# Fitting a nanobody to a GNAT acetyltransferase

A phenylalanine sits on one of the target's helices, in a patch of surface that takes in neighboring strands and loops and mixes greasy side chains with charged ones. The target is a GNAT family acetyltransferase from Pseudarcicella hirudinis, and the binder is a nanobody of 114 residues.

Target sequence: MSLSPQIIKVDSNENHLLSQLCNRIYRQHFPYLWDEGGLEWYTQKVYAPEVLKLEIEHPNTDFFFMKMGNEPVGYIKLNYTFGKDPEGMEVERIYFLEEFAGQGLGKKMILFAFDSARSLGKSCIYLKVMDSSANSIAFYQKTGFEIISNFRLDDEFRLMKSELRGMHLMKKTL

Starting nanobody: QVQLQESGGGLVQAGGSLRLSCAASGSISSFPIMGWYRQAPGKQREFVAISLGKRLVYAGSVKGRFTISRDNAKNTVYLQMNSLEPEDTAVYYCNVKQGIDQYWGQGTQVTVSA

In silico complex, binder last:
Amino acid sequence: MSLSPQIIKVDSNENHLLSQLCNRIYRQHFPYLWDEGGLEWYTQKVYAPEVLKLEIEHPNTDFFFMKMGNEPVGYIKLNYTFGKDPEGMEVERIYFLEEFAGQGLGKKMILFAFDSARSLGKSCIYLKVMDSSANSIAFYQKTGFEIISNFRLDDEFRLMKSELRGMHLMKKTL
Amino acid sequence: QVQLQESGGGLVQAGGSLRLSCAASGSISSFPIMGWYRQAPGKQREFVAISLGKRLVYAGSVKGRFTISRDNAKNTVYLQMNSLEPEDTAVYYCNVKQGIDQYWGQGTQVTVSA
Repeated sequence: MSLSPQIIKVDSNENHLLSQLCNRIYRQHFPYLWDEGGLEWYTQKVYAPEVLKLEIEHPNTDFFFMKMGNEPVGYIKLNYTFGKDPEGMEVERIYFLEEFAGQGLGKKMILFAFDSARSLGKSCIYLKVMDSSANSIAFYQKTGFEIISNFRLDDEFRLMKSELRGMHLMKKTL
Repeated sequence: QVQLQESGGGLVQAGGSLRLSCAASGSISSFPIMGWYRQAPGKQREFVAISLGKRLVYAGSVKGRFTISRDNAKNTVYLQMNSLEPEDTAVYYCNVKQGIDQYWGQGTQVTVSA
């Protein structure tokens, strides 16, 4: 019997479990972005358990695990408002453990985000992606996102390789 | 896979209250989106209330009068309906969904008399 993937809301008492997952996923996919010390700086800044607890509890934000049985294998971070567009929602993060790649979990999770946005009466979804992440950009384009602007990460990210600080803002109309 | 059963409907005078319950045969913690819908005779099924994560959204006609809630330990979704009006008369359905998978209850009749 194969396990069906389930999308489960992250509870605030699961901040350590979320931190562990986020750190593991980030270290699998993104160490190449950073000069020495940058990976530790970033993961402490955004994935420390106490930082995540505050974000899990934030009224504008929800995290959801993708679980296979009882094991979290990926997650999504949704923000229910986005900048200049009060009718928009943001997928801020959507990531999976590398060992679960190629199983359609990313598509299942992004479809959950679309259904969530539609259920909340949102007219569009936004995301930001490193412009160097060709595979992710292609995936988002196949699911209906379009690049609508570009920007660079600011001087706070000085330990990220300077040629890798470029970003796309992408939008999908629902 | 999940079966839903609504209860708590009935006949009530205008201004009254009812609490609808939706019992699930399985765990509702795996369904991040839950809602209540209603269908009056001769009309299309319409949205009443939705719960997604921390977000609660209500139809304009019921905002301030109705409250959706859930109890994951009891696998139950609730709709508290206060200050009922004859226009609230309908069959009320609960719904849970995760992505494209969704499940509906059989419905419970609410009738509000003048």

Residues are numbered sequentially along each chain, not by an antibody scheme. Every structure here is modelled, and each verdict on binding is a prediction drawn from that model rather than a measurement. Each step mutates the current lead, meaning the best design so far, and is compared with it. The first lead is the starting nanobody, which the calculation cannot place reliably on the target.

## Step 1: Positions 53 and 97

What happens when p.Gly53Lys + p.Lys97Arg adds a positive charge to CDR2 and reshapes one in CDR3? Predicted affinity is lower. Neither design has a dependable pose, so contacts cannot explain the loss, and the lead stays.

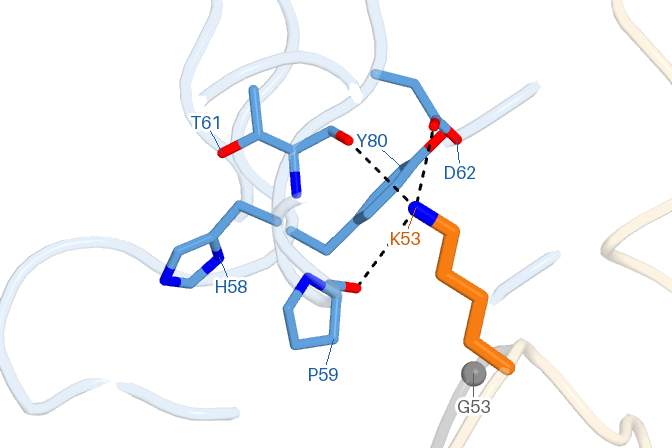
The p.Gly53Lys site near target His58, Pro59 and Asp62, with the old binder laid onto the new pose; old side chains are gray, new ones orange and target residues blue. Throughout, dashed lines are the polar contacts of just the one model drawn; some don't hold up in repeat predictions, and the text doesn't count them.

## Step 2: Positions 53 and 99

How does the same lysine fare beside a CDR3 threonine, in p.Gly53Lys + p.Gly99Thr? The calculation disfavors the pair, and it is dropped. Replacing glycines restricts a loop's backbone, but with the placement still uncertain, that cause is only a guess.

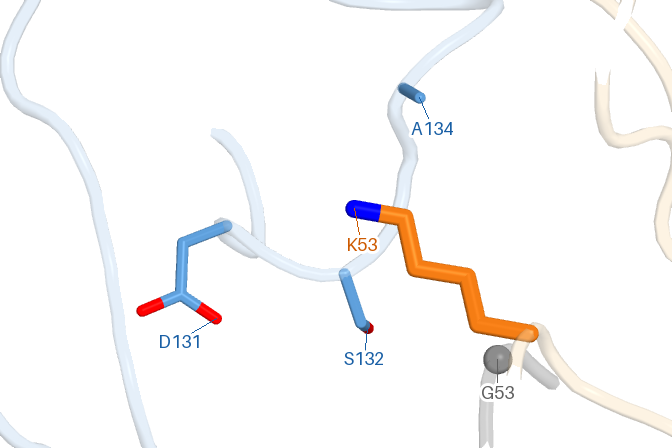
The p.Gly53Lys site near target Asp131, Ser132 and Ala134, with the old binder laid onto the new pose.

## Step 3: Positions 32 and 98

What comes of p.Pro32Ile + p.Gln98Thr, which puts branched side chains in CDR1 and CDR3? The variant is predicted to bind more weakly and is set aside. It loses a rigid proline and a long amide, with no reliable pose to show whether either matters.

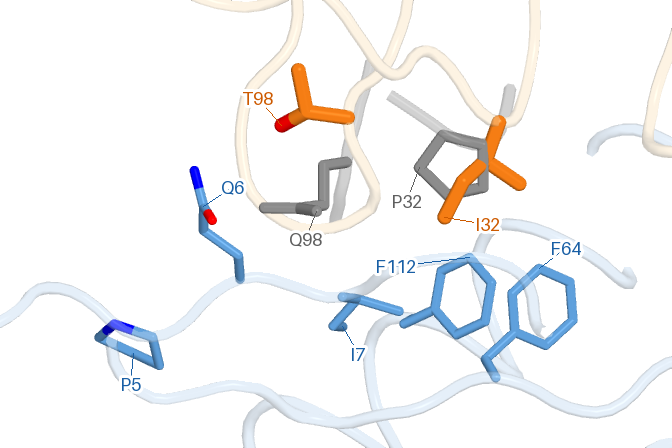
The p.Pro32Ile + p.Gln98Thr sites with target Ile7, Phe64 and Phe112.

## Step 4: Positions 54 and 55

What if p.Lys54Asn + p.Arg55Phe removes neighboring positive charges from CDR2? The change is computed to be unfavorable. The binder's position remains unresolved, so the starting design continues.

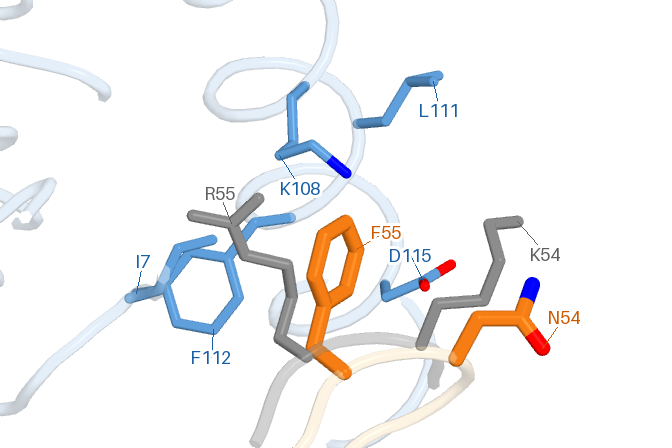
The p.Lys54Asn + p.Arg55Phe sites near target Ile7, Phe112 and Asp115, with the old binder laid onto the new pose.

## Step 5: Positions 52 and 99

How does p.Leu52Arg + p.Gly99Val do, with a charge in CDR2 and more bulk in CDR3? Predicted affinity falls, and neither mutation is kept. Again there are no trustworthy contacts to interpret.

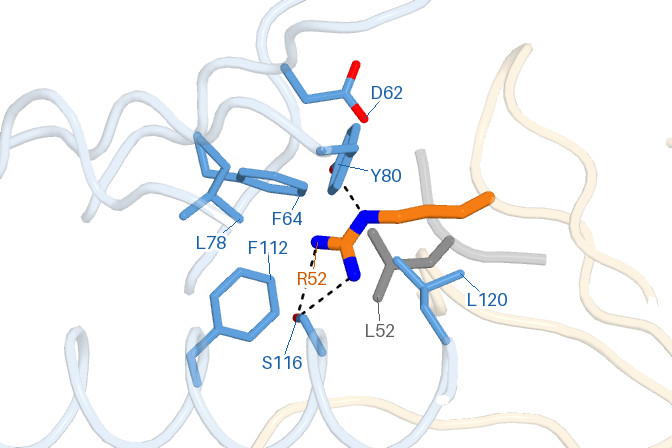
The p.Leu52Arg site with target Asp62, Phe112 and Leu120.

## Step 6: Positions 50 and 52

What follows when p.Ile50Tyr + p.Leu52Ser gives hydroxyl groups to hydrophobic CDR2 positions? The calculation disfavors it. The binder still has no settled place on the target, and the lead is unchanged.

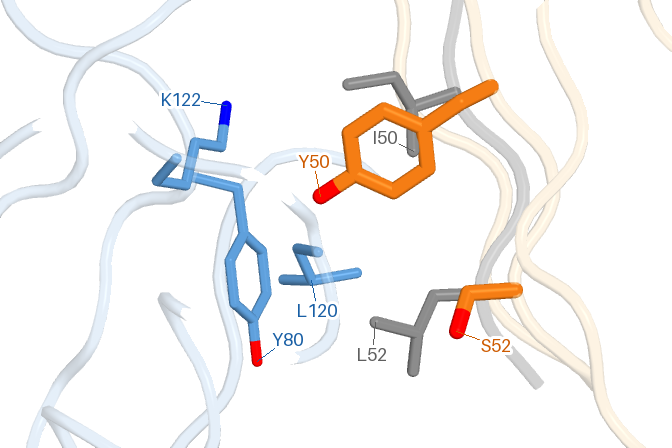
The p.Ile50Tyr + p.Leu52Ser sites near target Tyr80, Leu120 and Lys122, with the old binder laid onto the new pose.

## Step 7: Positions 30 and 98

What does p.Ser30Asn + p.Gln98Asn do, placing asparagines in CDR1 and CDR3? The modelled interface improves greatly, and this becomes the current lead.

A credible pose now emerges. Binder Asn30 rests against target Gln6 and hydrogen-bonds to the backbone of Ile7, a natural job for an amide beside a strand. Binder Asn98 only grazes target Ile7, Phe112 and Asp115. Asn30 has the clearer contacts, but the credit belongs to the pair.

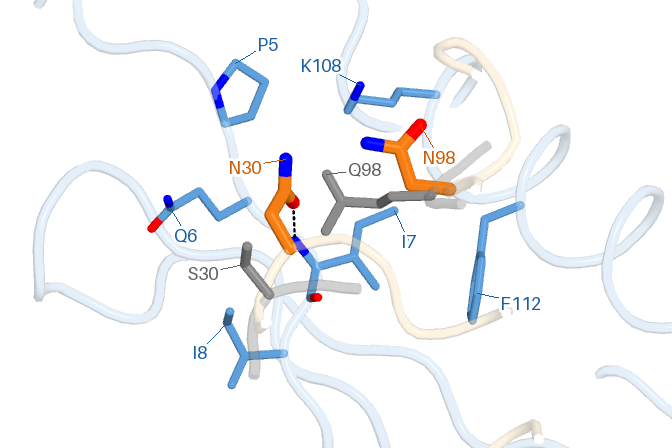
The p.Ser30Asn + p.Gln98Asn sites with target Gln6, Ile7 and Phe112.

## Step 8: Positions 50 and 53

How does the target receive a more polar CDR2, through p.Ile50Ser + p.Gly53Asp? Predicted affinity is essentially unchanged, so the lead stands.

Binder Ser50 touches target Ser119, as isoleucine does, and adds a hydrogen bond to its backbone. Binder Asp53 forms a salt bridge with target Lys9, which glycine only brushes. However, binder Lys54 loses its bonds to the backbone of target Ile56 and His58. The gains and losses plausibly cancel.

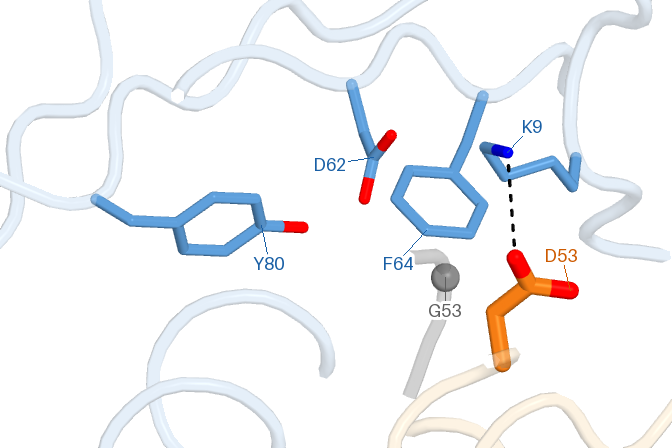
The p.Gly53Asp site with target Lys9, Asp62, Phe64 and Tyr80.

## Step 9: Position 97

What does p.Lys97Arg do alone in CDR3? The design is predicted to bind much more tightly and takes over as the current lead.

Binder Lys97 hydrogen-bonds to target Ser119. Arginine retains that bond while also lying against target Asp115 and forming a salt bridge with it. Its broad guanidinium group probably serves both helix residues better than lysine's single amine. Binder Leu52 also gains contact with target Phe112 and Leu120. This mutation was part of the disfavored pair in step 1, so its context appears to matter.

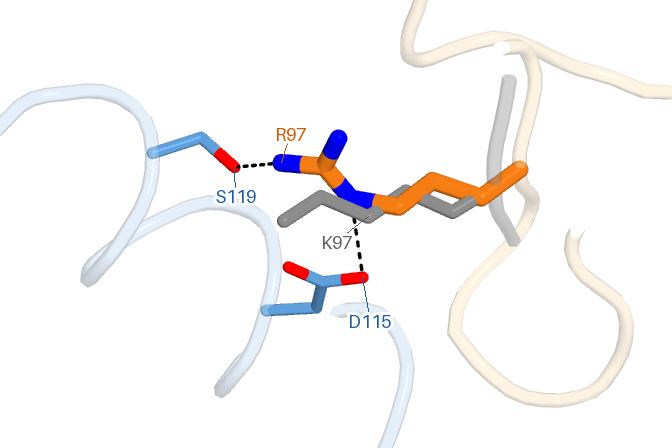
The p.Lys97Arg site with target Asp115 and Ser119.

## Step 10: Positions 50 and 52

What about p.Ile50Tyr + p.Leu52Ile, which enlarges one CDR2 side chain and moves the branch of another? Predicted affinity is far lower, and both are discarded.

Binder Tyr50 merely maintains the contact with target Ser119. Binder Leu52 nestles against target Phe112, Ser116 and Leu120, whereas Ile52 meets Ser119 and Leu120. Binder Asn30 also loses its bond to target Ile7. Leucine's shape may suit this patch better, though the tyrosine could share the blame.

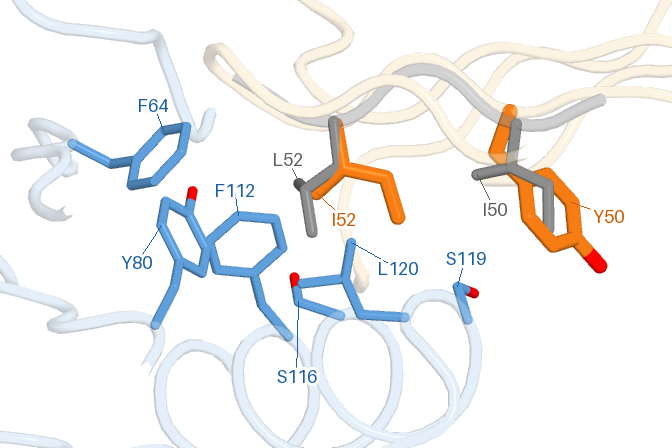
The p.Ile50Tyr + p.Leu52Ile sites with target Phe112, Ser116, Ser119 and Leu120.

## Step 11: Position 54

What happens when p.Lys54Tyr puts a ring in CDR2? The modelled interface deteriorates sharply, so lysine stays.

Binder Lys54 hydrogen-bonds to the backbone of target Ile56, His58 and Thr61 and forms a salt bridge with Asp62. Tyrosine abandons all of this to lean on target Lys9, and the bond from binder Asn30 to target Ile7 disappears too. A bulky ring apparently cannot replace a slender chain that delivers hydrogen-bond donors into this loop.

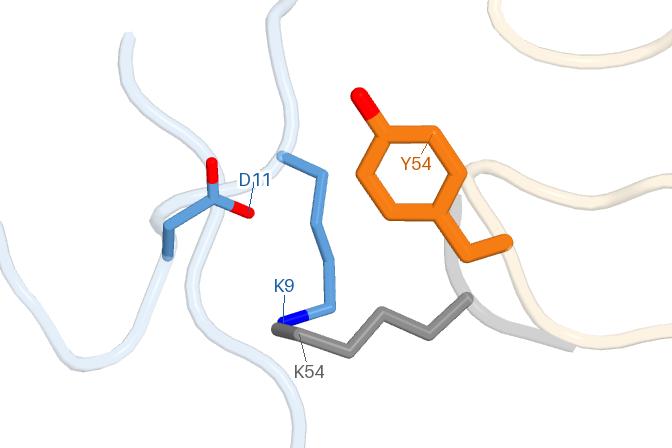
The p.Lys54Tyr site with target Lys9 and Asp11, with the old binder laid onto the new pose.

## Step 12: Positions 55 and 100

How does p.Arg55Gln + p.Ile100Val fare, shortening side chains in CDR2 and CDR3? The calculation favors it, making it the current lead.

Binder Gln55 gives up arginine's hydrogen bond to target Asn60, but preserves the one to the Pro59 backbone and the packing against Tyr80 and Leu120. Binder Val100 touches target Leu111 as well as Lys108, which isoleucine already reaches. Shedding positive charge or fitting the helix more snugly might help, but the effects cannot be separated.

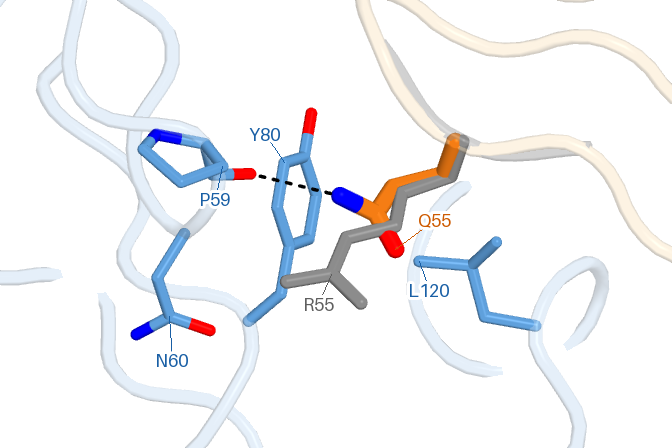
The p.Arg55Gln site with target Pro59, Asn60, Tyr80 and Leu120.

## Step 13: Positions 52 and 53

What does extra CDR2 bulk bring, in p.Leu52Tyr + p.Gly53Leu? It is computed to be strongly unfavorable and is not carried forward.

Binder Tyr52 hydrogen-bonds to target Tyr80 and Ser116 but loses leucine's contact with Phe112. Binder Leu53 presses on target Lys9, which glycine scarcely reaches. In CDR1, binder Asn30 and Pro32 lose their contacts with target Ile7. The larger residues seem to shift the binder, costing more than the new bonds repay.

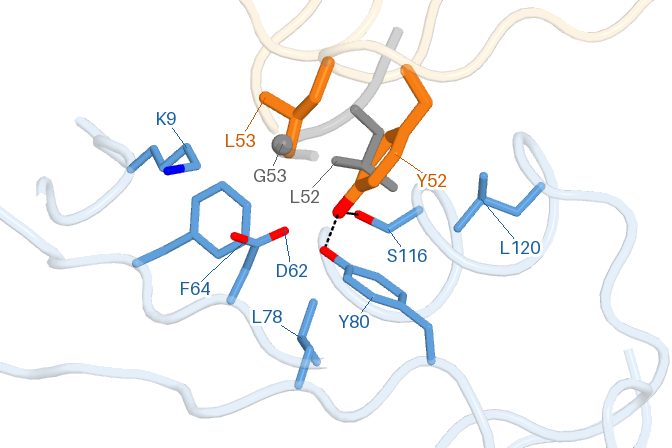
The p.Leu52Tyr + p.Gly53Leu sites with target Lys9, Tyr80, Ser116 and Leu120.

## Step 14: Positions 97 and 100

Where does p.Arg97Tyr + p.Val100Ile take CDR3? This variant is predicted to bind far more weakly, and the lead holds.

Binder Tyr97 hydrogen-bonds to target Asp115, but lacks arginine's salt bridge and its bond to Ser119. Binder Ile100 trades target Leu111 for Pro5 and Ile7, and binder Asn30 again loses its backbone bond. Given step 9, losing arginine is a likely cause, though isoleucine may contribute.

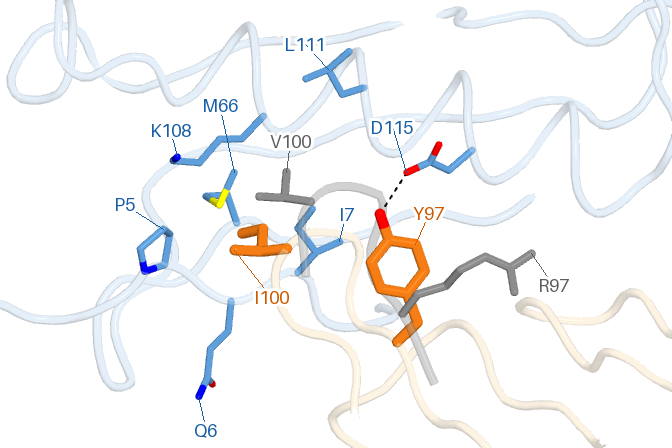
The p.Arg97Tyr + p.Val100Ile sites with target Pro5, Ile7, Leu111 and Asp115.

## Step 15: Position 54

What if p.Lys54Gln puts a neutral amide in CDR2? The modelled interface is about as good as before, so the lead keeps lysine.

Binder Gln54 preserves the bonds to the backbone of target Ile56, His58 and Thr61. A hydrogen bond to target Asp62 replaces the salt bridge, and the like-charge encounter with target Lys9 goes away. Read alongside step 11, this suggests that reach and hydrogen bonding matter more here than charge.

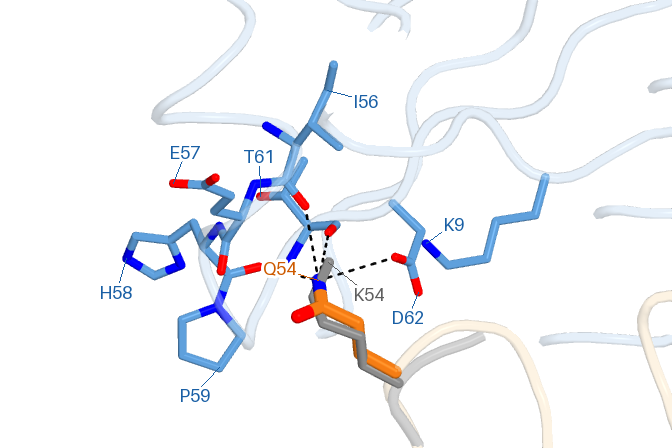
The p.Lys54Gln site with target Lys9, Ile56, His58, Thr61 and Asp62.

## What this target wants

The best design comes from step 12 and carries p.Ser30Asn + p.Arg55Gln + p.Lys97Arg + p.Gln98Asn + p.Ile100Val. It has a confidently modelled interface and far higher predicted affinity than the start.

Final nanobody: QVQLQESGGGLVQAGGSLRLSCAASGSISNFPIMGWYRQAPGKQREFVAISLGKQLVYAGSVKGRFTISRDNAKNTVYLQMNSLEPEDTAVYYCNVRNGVDQYWGQGTQVTVSA

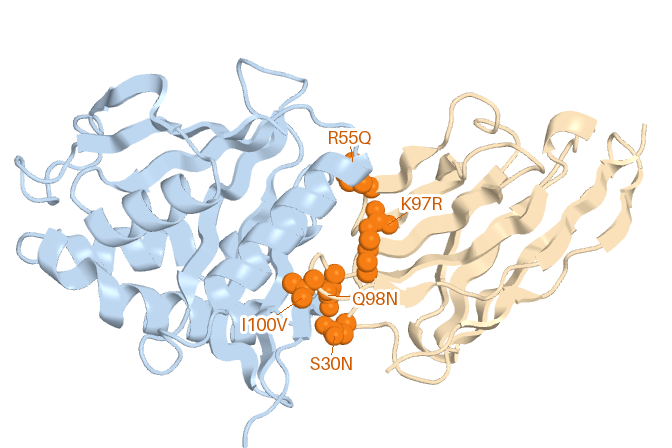
The whole final complex, with the target pale blue, the binder pale orange and side chains that differ from the start as orange spheres.

The predictions favor arginine at binder position 97, engaging target Asp115 and Ser119, and a long, slender hydrogen-bond donor at 54, lysine or glutamine, for the loop beside target Asp62. They also favor the asparagine pair at 30 and 98. Binder Asn30's bond to the target Ile7 backbone is missing in every large setback after step 7, though it may simply mark a well-seated binder.

Around these polar anchors, the favored design uses modest hydrophobic side chains. Binder Pro32, Ile33 and Leu52 gather on target Phe112, Val57 meets Leu120, and Val100 meets Lys108 and Leu111. Neutral Gln55 suffices beside target Pro59 and Tyr80.

The predictions argue against tyrosine at binder position 54 and, less directly because those mutations come in pairs, against tyrosine at 50 or 97, replacing Leu52, or crowding position 53. New contacts appear to be worth little when they displace the existing anchors.